The target is the F0F1 ATP synthase subunit epsilon from Cryptobacteroides.

Target sequence: MKLVIVSPTRTLCSTETDEVTFPGSAGRFTVLTGHAPLLSSLSAGEITYTSGKDRTVIAVKSGVVRVKDDNIEACVVTAEGDKR

Starting minibinder: MKKKRKLIFQLEAEFFKNGKPVTLVAEVYRDEDKDEPVYDMEFYKNGVLILYMTVDNFSSSDEEDLRKFALRIFRLFIEELQ

The predicted pose of the binder on its target:
Amino acid sequence: MKLVIVSPTRTLCSTETDEVTFPGSAGRFTVLTGHAPLLSSLSAGEITYTSGKDRTVIAVKSGVVRVKDDNIEACVVTAEGDKR
Amino acid sequence: MKKKRKLIFQLEAEFFKNGKPVTLVAEVYRDEDKDEPVYDMEFYKNGVLILYMTVDNFSSSDEEDLRKFALRIFRLFIEELQ
Repeated sequence: MKLVIVSPTRTLCSTETDEVTFPGSAGRFTVLTGHAPLLSSLSAGEITYTSGKDRTVIAVKSGVVRVKDDNIEACVVTAEGDKR
Repeated sequence: MKKKRKLIFQLEAEFFKNGKPVTLVAEVYRDEDKDEPVYDMEFYKNGVLILYMTVDNFSSSDEEDLRKFALRIFRLFIEELQ
């Protein structure tokens, strides 16, 4: 799957992933290959994904995610804010 | 006690889904009650708020980046609502 996560000031993630978990407004959910189309708002929490050997965690305050055809695009506000 | 905000920009798209009109609006405000640059982003579908986000701790080029970010979100809603 292709995962893209952006904040107002930068691209936080642009990678291939096998698994990503989002803090959805209705509860945490995990996206695997072949996931049905989805558009969900994000609550405060952590996005967690794997890329190769690495596991990455991004703390967010809010956002939105779209899942379609193994493409995942999230627009988020991070807990740290959008300073350098 | 009323929150003072200045509208920075607005986005609007109108289209039909299942024979019914759909209007998407994004409104981005600067919070004028705060010394630091804090922005509210509000997205509406047919007048109903569907997404609210507060953006803080922004760089000196905030408004251009904010516009690009809002446009990206707006396109996600358009693609999924059609």

Every structure and binding outcome here is a computed prediction, with no affinity measurement behind it.

## Design 1: position 76

We begin with L to M at position 76, in the binder's helix, and predicted affinity increases over the starting design. The leucine packs against the target's R66 and E73. Methionine keeps both and also reaches the target's L39 and C75, while binder R72 adds packing against E73. A longer, flexible nonpolar chain probably covers this surface more fully. This design becomes the reference, the one we build on and compare with.

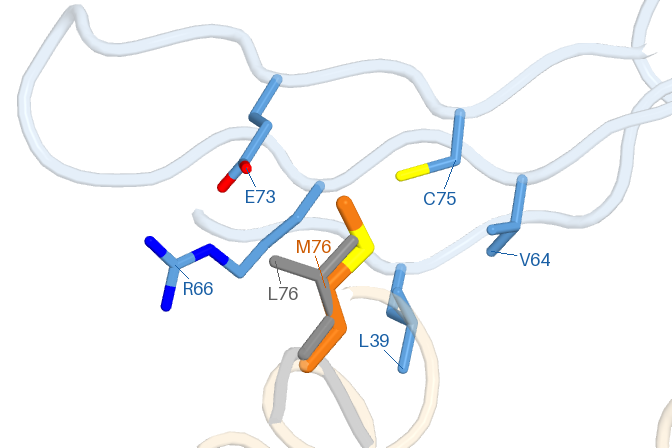
L to M at position 76 beside target L39, V64, R66, E73 and C75, with the old side chain gray, the new one orange and target residues blue. Throughout, dashed lines are the polar contacts of just the one model drawn; the text counts only contacts that most of the models share.

## Design 2: position 77

Next door in the helix, we have F to Y at position 77. Predicted affinity is essentially unchanged. Either ring rests on the target's L39, and the added hydroxyl finds no new partner there. The reference keeps its phenylalanine.

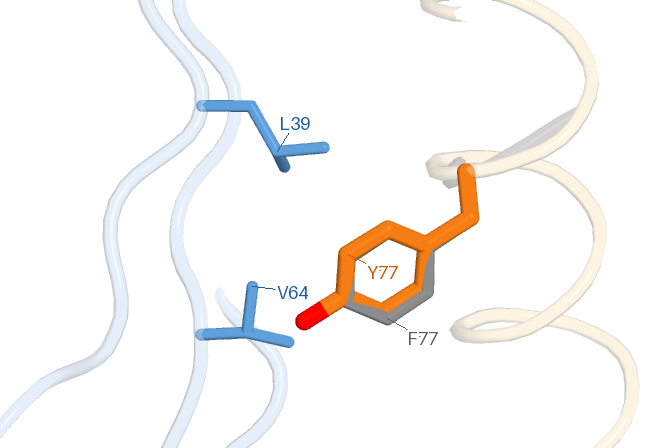
F to Y at position 77, with target L39 and V64.

## Design 3: position 62

Now take D to E at position 62, in a binder loop. This design is predicted to bind about as tightly as the reference. Aspartate forms a salt bridge with the target's R84, whereas the longer glutamate packs against R84 and T9. One kind of contact seems to make up for the other, and we leave the change behind.

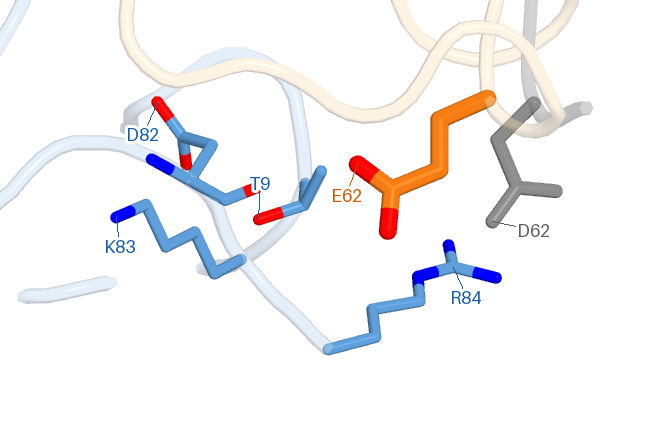
D to E at position 62, near target T9, D82, K83 and R84.

## Design 4: positions 51, 56 and 72

Here we combine L to E at position 51, D to G at position 56 and R to Y at position 72. Predicted affinity decreases.

On the binder's fourth strand, E51 still touches the target's V64 and adds a hydrogen bond to S41, but it puts a charge beside a nonpolar side chain. In the loop, glycine gives up the salt bridge to the target's K61. In the helix, tyrosine keeps the packing on the target's V6, E73 and C75, with a hydrogen bond replacing the salt bridge to E73. Binder M53, N57 and I73 each lose a contact too. Losing two charge pairs may well matter, but we cannot single out one change. None is kept.

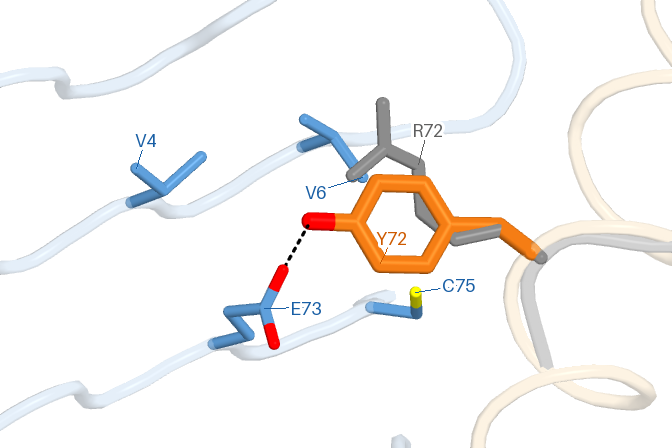
R to Y at position 72, with target V4, V6, E73 and C75.

## Design 5: positions 62, 72 and 73

With D to S at position 62, R to N at position 72 and I to V at position 73, the binder is predicted to bind more weakly. All three side chains get smaller. Serine loses the salt bridge to the target's R84. Asparagine only grazes the target's C75, where arginine also lay against V6 and paired with E73. Valine preserves the contacts with the target's V64 and C75, although binder M76 slips off L39. Lost reach and charge pairing are plausible causes, and the reference stands.

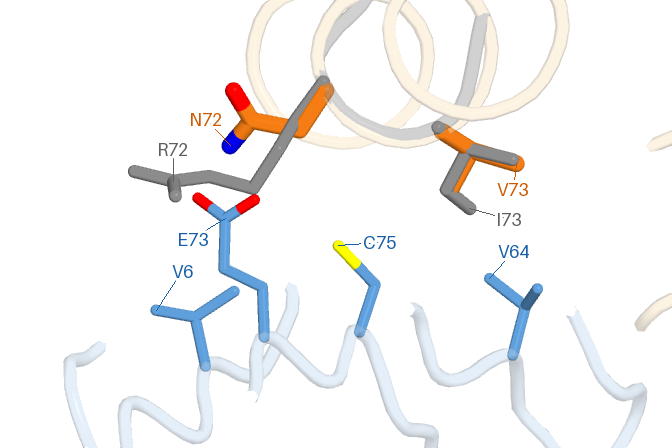
R to N at position 72 and I to V at position 73, facing target V6, V64, E73 and C75.

## Design 6: position 53

What about M to A at position 53, on the fourth strand? Predicted affinity goes down. Methionine lies over the target's S62 and G63, small residues that leave room for a long side chain. Alanine just brushes the target's S62 and V77, and binder L51 loses its hold on V64. The likely cost is unfilled space in the interface, so methionine stays.

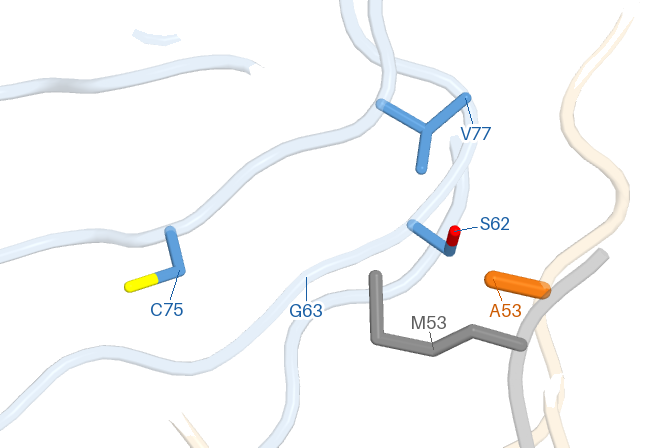
M to A at position 53, opposite target S62, G63, C75 and V77.

## Design 7: position 54

One step along the strand, T to V at position 54 leaves predicted affinity about where it was. The two side chains are similar in shape, and both make only glancing contact with the target's S62 and V77. Binder F58 loses its contact with the target's D82 at no apparent cost. We stay with threonine.

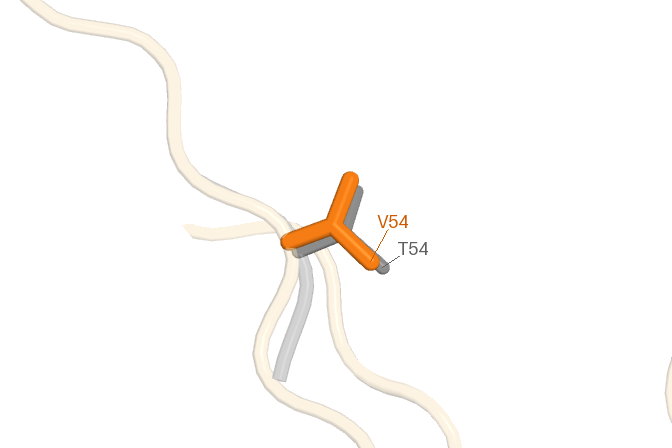
T to V at position 54, with no target residue close enough to be drawn.

## Design 8: position 80

Near the end of the helix comes E to M at position 80, and predicted affinity holds steady. Glutamate touches only the target's L39. Methionine spreads across P37, L38, L39, R66 and K68, and binder M76 picks up the target's A74. The contacts don't explain why this brings no gain, so notice that touching more residues is no guarantee. The change is not carried forward.

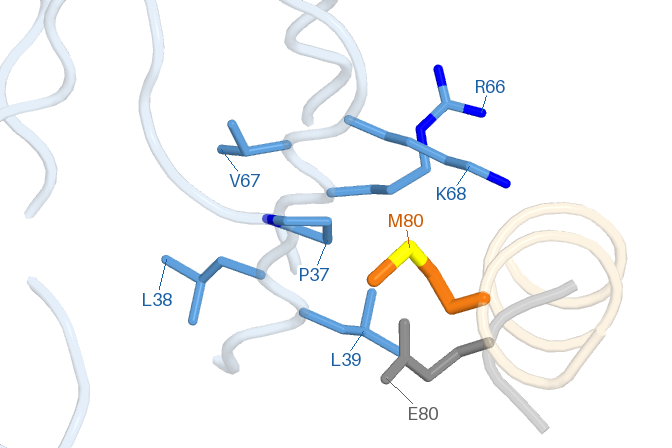
E to M at position 80, among target P37, L38, L39, R66, V67 and K68.

## Design 9: position 58

Back in the loop, we try F to L at position 58. The binder is predicted to bind about as well as before. Phenylalanine packs against the target's P8, T9 and D82, and leucine retains only P8. That suggests a nonpolar contact with the proline may be enough here. The reference is unchanged.

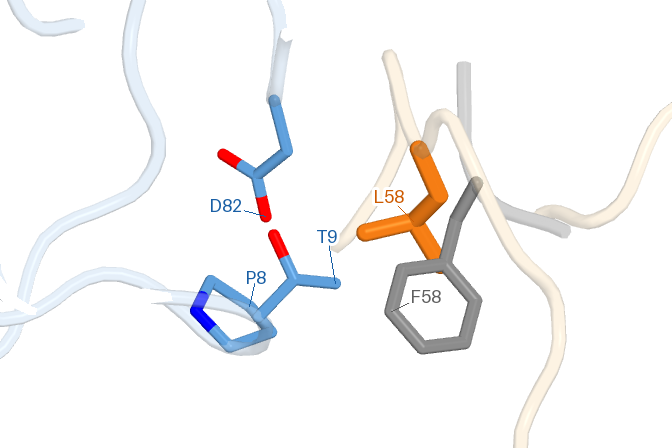
F to L at position 58, beside target P8, T9 and D82.

## Design 10: position 62

This design reverses a charge, with D to K at position 62, and it is predicted to bind more tightly. The salt bridge to the target's R84 disappears. Lysine instead packs against R84 and T9, and binder D65 now touches T9 as well.

Lysine's long hydrocarbon stem can lie along another side chain while its charge points away, which may be how it tolerates an arginine neighbor. But glutamate touched the same two residues without a gain, so packing alone is an incomplete explanation. The added D65 contact may contribute. This is our new reference.

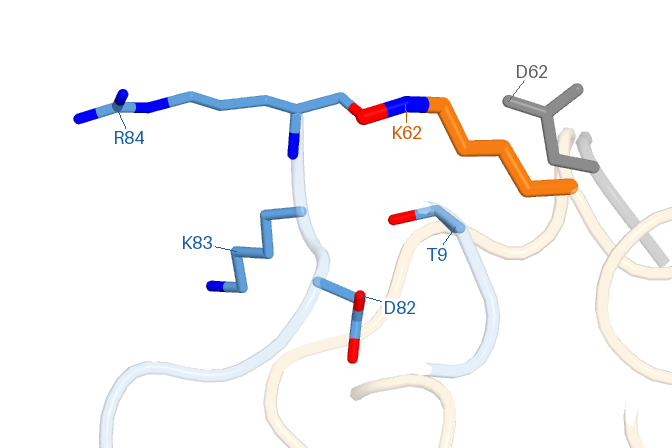
D to K at position 62, with target T9, D82, K83 and R84.

## Design 11: position 51

For L to H at position 51, predicted affinity decreases. Histidine keeps leucine's contact with the target's V64, and it both packs against and hydrogen bonds to S41. Around it, binder V55 gains the target's V77, but M53 loses G63 and I73 loses V64. The polar ring may disturb neighboring packing by more than its hydrogen bond repays. We keep leucine.

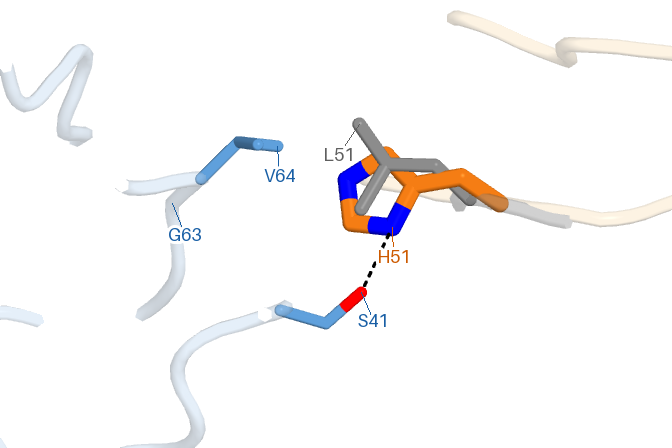
L to H at position 51, next to target S41, G63 and V64.

## Design 12: position 58

Now consider F to V at position 58, which is predicted to bind more weakly. Valine loses the ring's packing on the target's P8 and scarcely reaches T9 and D82. Binder V55 picks up P8, apparently without compensating. Recall that leucine still reached the proline with no predicted loss, so valine is probably too short. Phenylalanine remains.

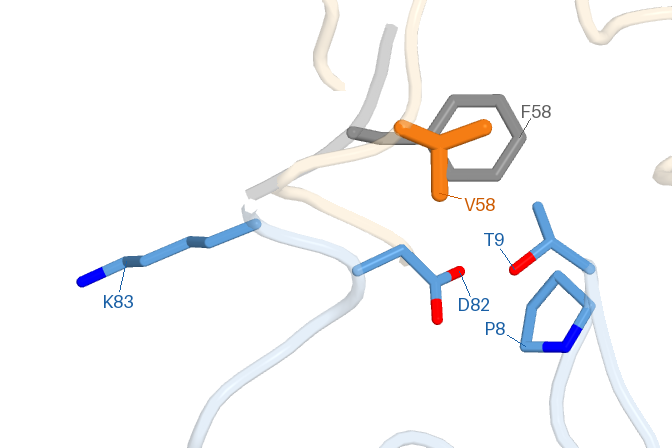
F to V at position 58, near target P8, T9, D82 and K83.

## Design 13: positions 4, 77 and 80

Three changes arrive together: K to N at position 4, F to Y at position 77 and E to W at position 80. Predicted affinity increases.

Position 4, in a loop, has no lasting target contact with either residue. Tyrosine sits on the target's L39, as phenylalanine did. Tryptophan extends glutamate's contact with L39 to P37 and L38, laying a broad ring on a nonpolar stretch. Elsewhere, binder M53 gains the target's V77, and binder R72 loses its packing on E73.

Tryptophan is a tempting explanation, since tyrosine alone made no difference earlier. But it is never tested alone, and methionine reached the same stretch without benefit. The credit goes to the combination, and all three changes enter the reference.

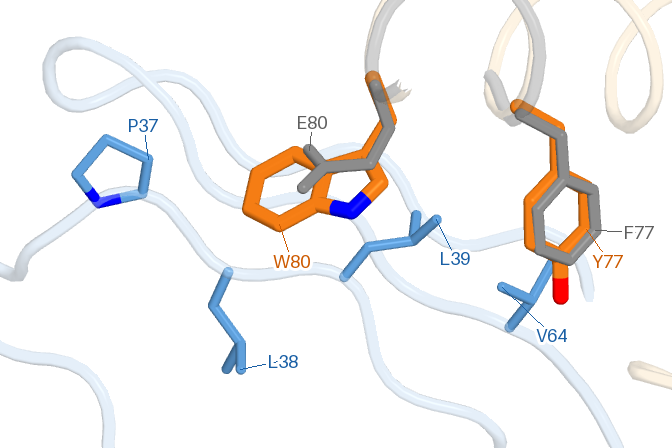
E to W at position 80 and F to Y at position 77, against target P37, L38, L39 and V64.

## Design 14: positions 25, 38 and 51

We next combine V to I at position 25, V to T at position 38 and L to H at position 51. Predicted affinity hardly moves. The first two, on the second and third strands, stay out of steady contact with the target. Histidine packs on the target's S41 and V64, and binder M53 and I73 again lose contacts.

This time, though, binder E36 gains a salt bridge to the target's K83, and binder R72 packs on E73 again. These gains might offset the losses, but the reference also differs from the earlier histidine test, so we can't be sure. None of the three is adopted.

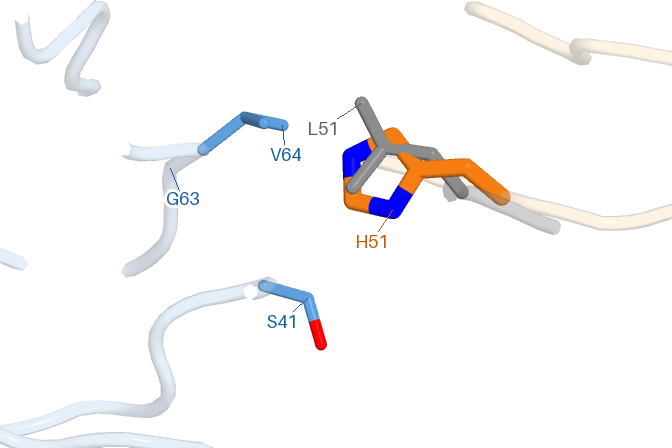
L to H at position 51, with target S41, G63 and V64.

## Design 15: position 75

In the helix, R to D at position 75 gives much the same predicted affinity. Neither side chain holds a contact with the target, which probably explains why the charge reversal is tolerated. A new salt bridge from binder E79 to the target's K68 brings no evident benefit, and arginine stays.

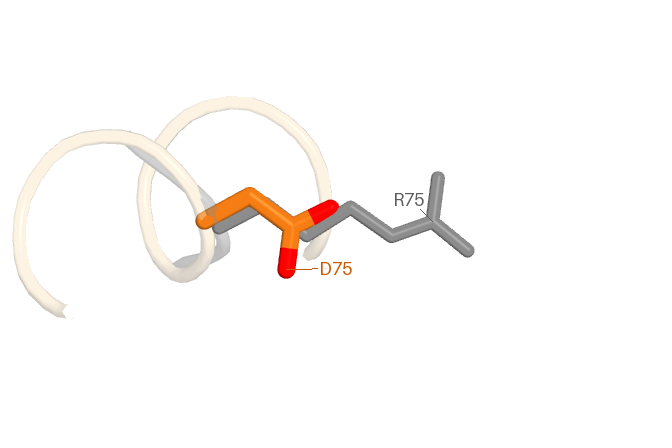
R to D at position 75, with no target residue near enough to show.

## Design 16: positions 55, 59 and 62

Take V to G at position 55, S to V at position 59 and K to I at position 62. This design is predicted to bind far more weakly.

Position 55, on the fourth strand, touches the target only lightly either way, though glycine may loosen the backbone. In the loop, valine at 59 packs on the target's T9, where serine skimmed D82 and K83. Isoleucine loses everything lysine has in the reference: packing on T9 and R84, and a hydrogen bond to the R84 backbone. Binder N57 also loses its backbone hydrogen bonds to the target's D82 and K83, and F58 loses T9.

The loop seems to let go of the target's tail as a unit, although we can't assign that to one change. We discard all three.

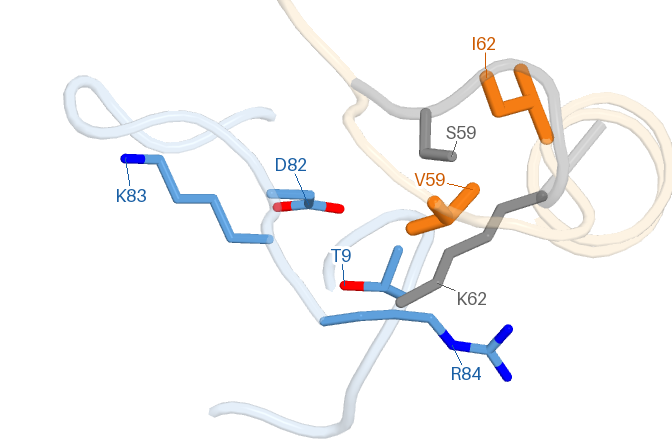
K to I at position 62 and S to V at position 59, near target T9, D82, K83 and R84.

## Design 17: position 25

On its own, V to I at position 25 has no clear effect on predicted affinity. Neither residue engages the target, so the extra carbon has little to offer the interface. The reference keeps valine.

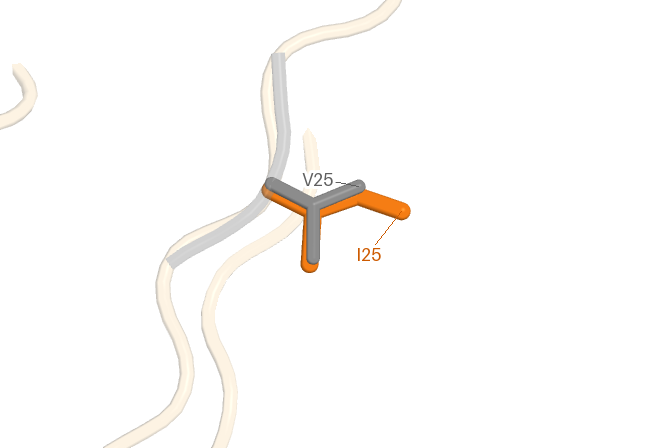
V to I at position 25, with no target residue within drawing range.

## Design 18: position 54

We revisit T to V at position 54 on the current reference, and predicted affinity stays level. Threonine grazes the target's S62 and V77, and valine grazes only V77. Swapping a hydroxyl for a methyl seems to matter little on this fringe, so threonine remains.

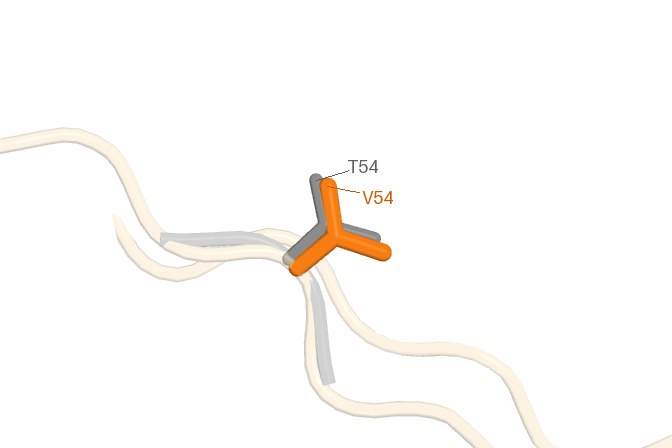
T to V at position 54, where no target residue lies close enough to appear.

## Design 19: position 69

With F to M at position 69, in the helix, the binder is predicted to bind more weakly. The ring spans the target's V6, S7, P8, C75 and V76. Methionine keeps S7, P8 and C75 but misses both valines. Binder M53 also loses the target's V77, while binder R72 regains packing on E73. A slim, flexible chain probably cannot cover this patch as a flat ring does. We keep phenylalanine.

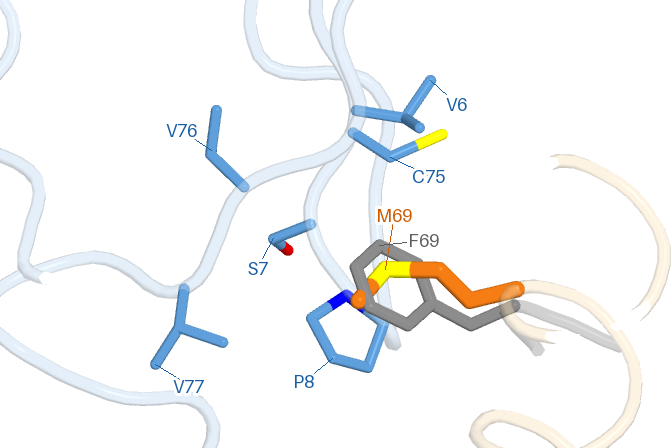
F to M at position 69, over target V6, S7, P8, C75, V76 and V77.

## What this target wants

The best design overall is design 13. It is predicted to bind far more tightly than the start, with a confidently modelled interface. It carries K to N at position 4, D to K at 62, L to M at 76, F to Y at 77 and E to W at 80.

Final sequence: MKKNRKLIFQLEAEFFKNGKPVTLVAEVYRDEDKDEPVYDMEFYKNGVLILYMTVDNFSSSKEEDLRKFALRIFRMYIEWLQ

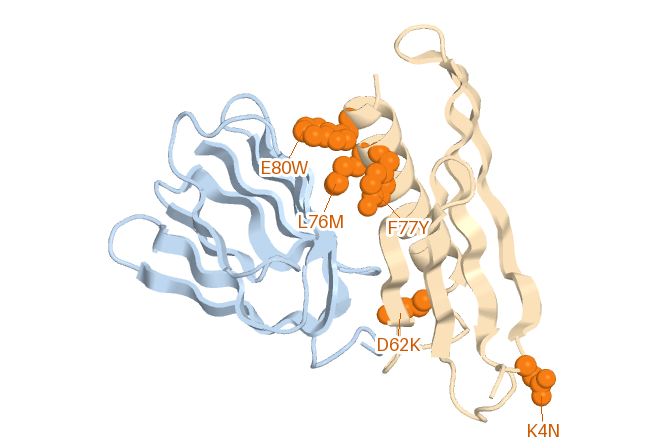
The whole final complex, with the target pale blue, the binder pale orange and side chains that differ from the start as orange spheres.

The predictions favor nonpolar side chains large enough to cover the target's strands. On the binder, that means phenylalanine at 69 over the target's V6, P8 and C75, methionine at 53 over S62 and G63, and leucine at 51 with isoleucine at 73 against V64. Around the target's L39, they favor methionine at 76 and accept either phenylalanine or tyrosine at 77. Tryptophan at 80 fits here too, though its support comes from a combined change.

At the target's tail, the predictions favor lysine at binder position 62, phenylalanine or leucine at 58 to reach P8, and a loop that preserves the backbone hydrogen bonds from N57 to the target's D82 and K83. The final model also keeps salt bridges from binder D56, R72 and E79 to the target's K61, E73 and R66, respectively, although none is tested alone.

The predictions argue against shrinking binder positions 53 and 58 to alanine and valine, or giving up the ring at 69. Polar residues at 51 bring no predicted gain and can cost, and the same goes for combined changes that strip away salt bridges or loop contacts. The changes tried at binder positions 25, 54 and 75, which have little or no contact with the target, leave predicted affinity about the same.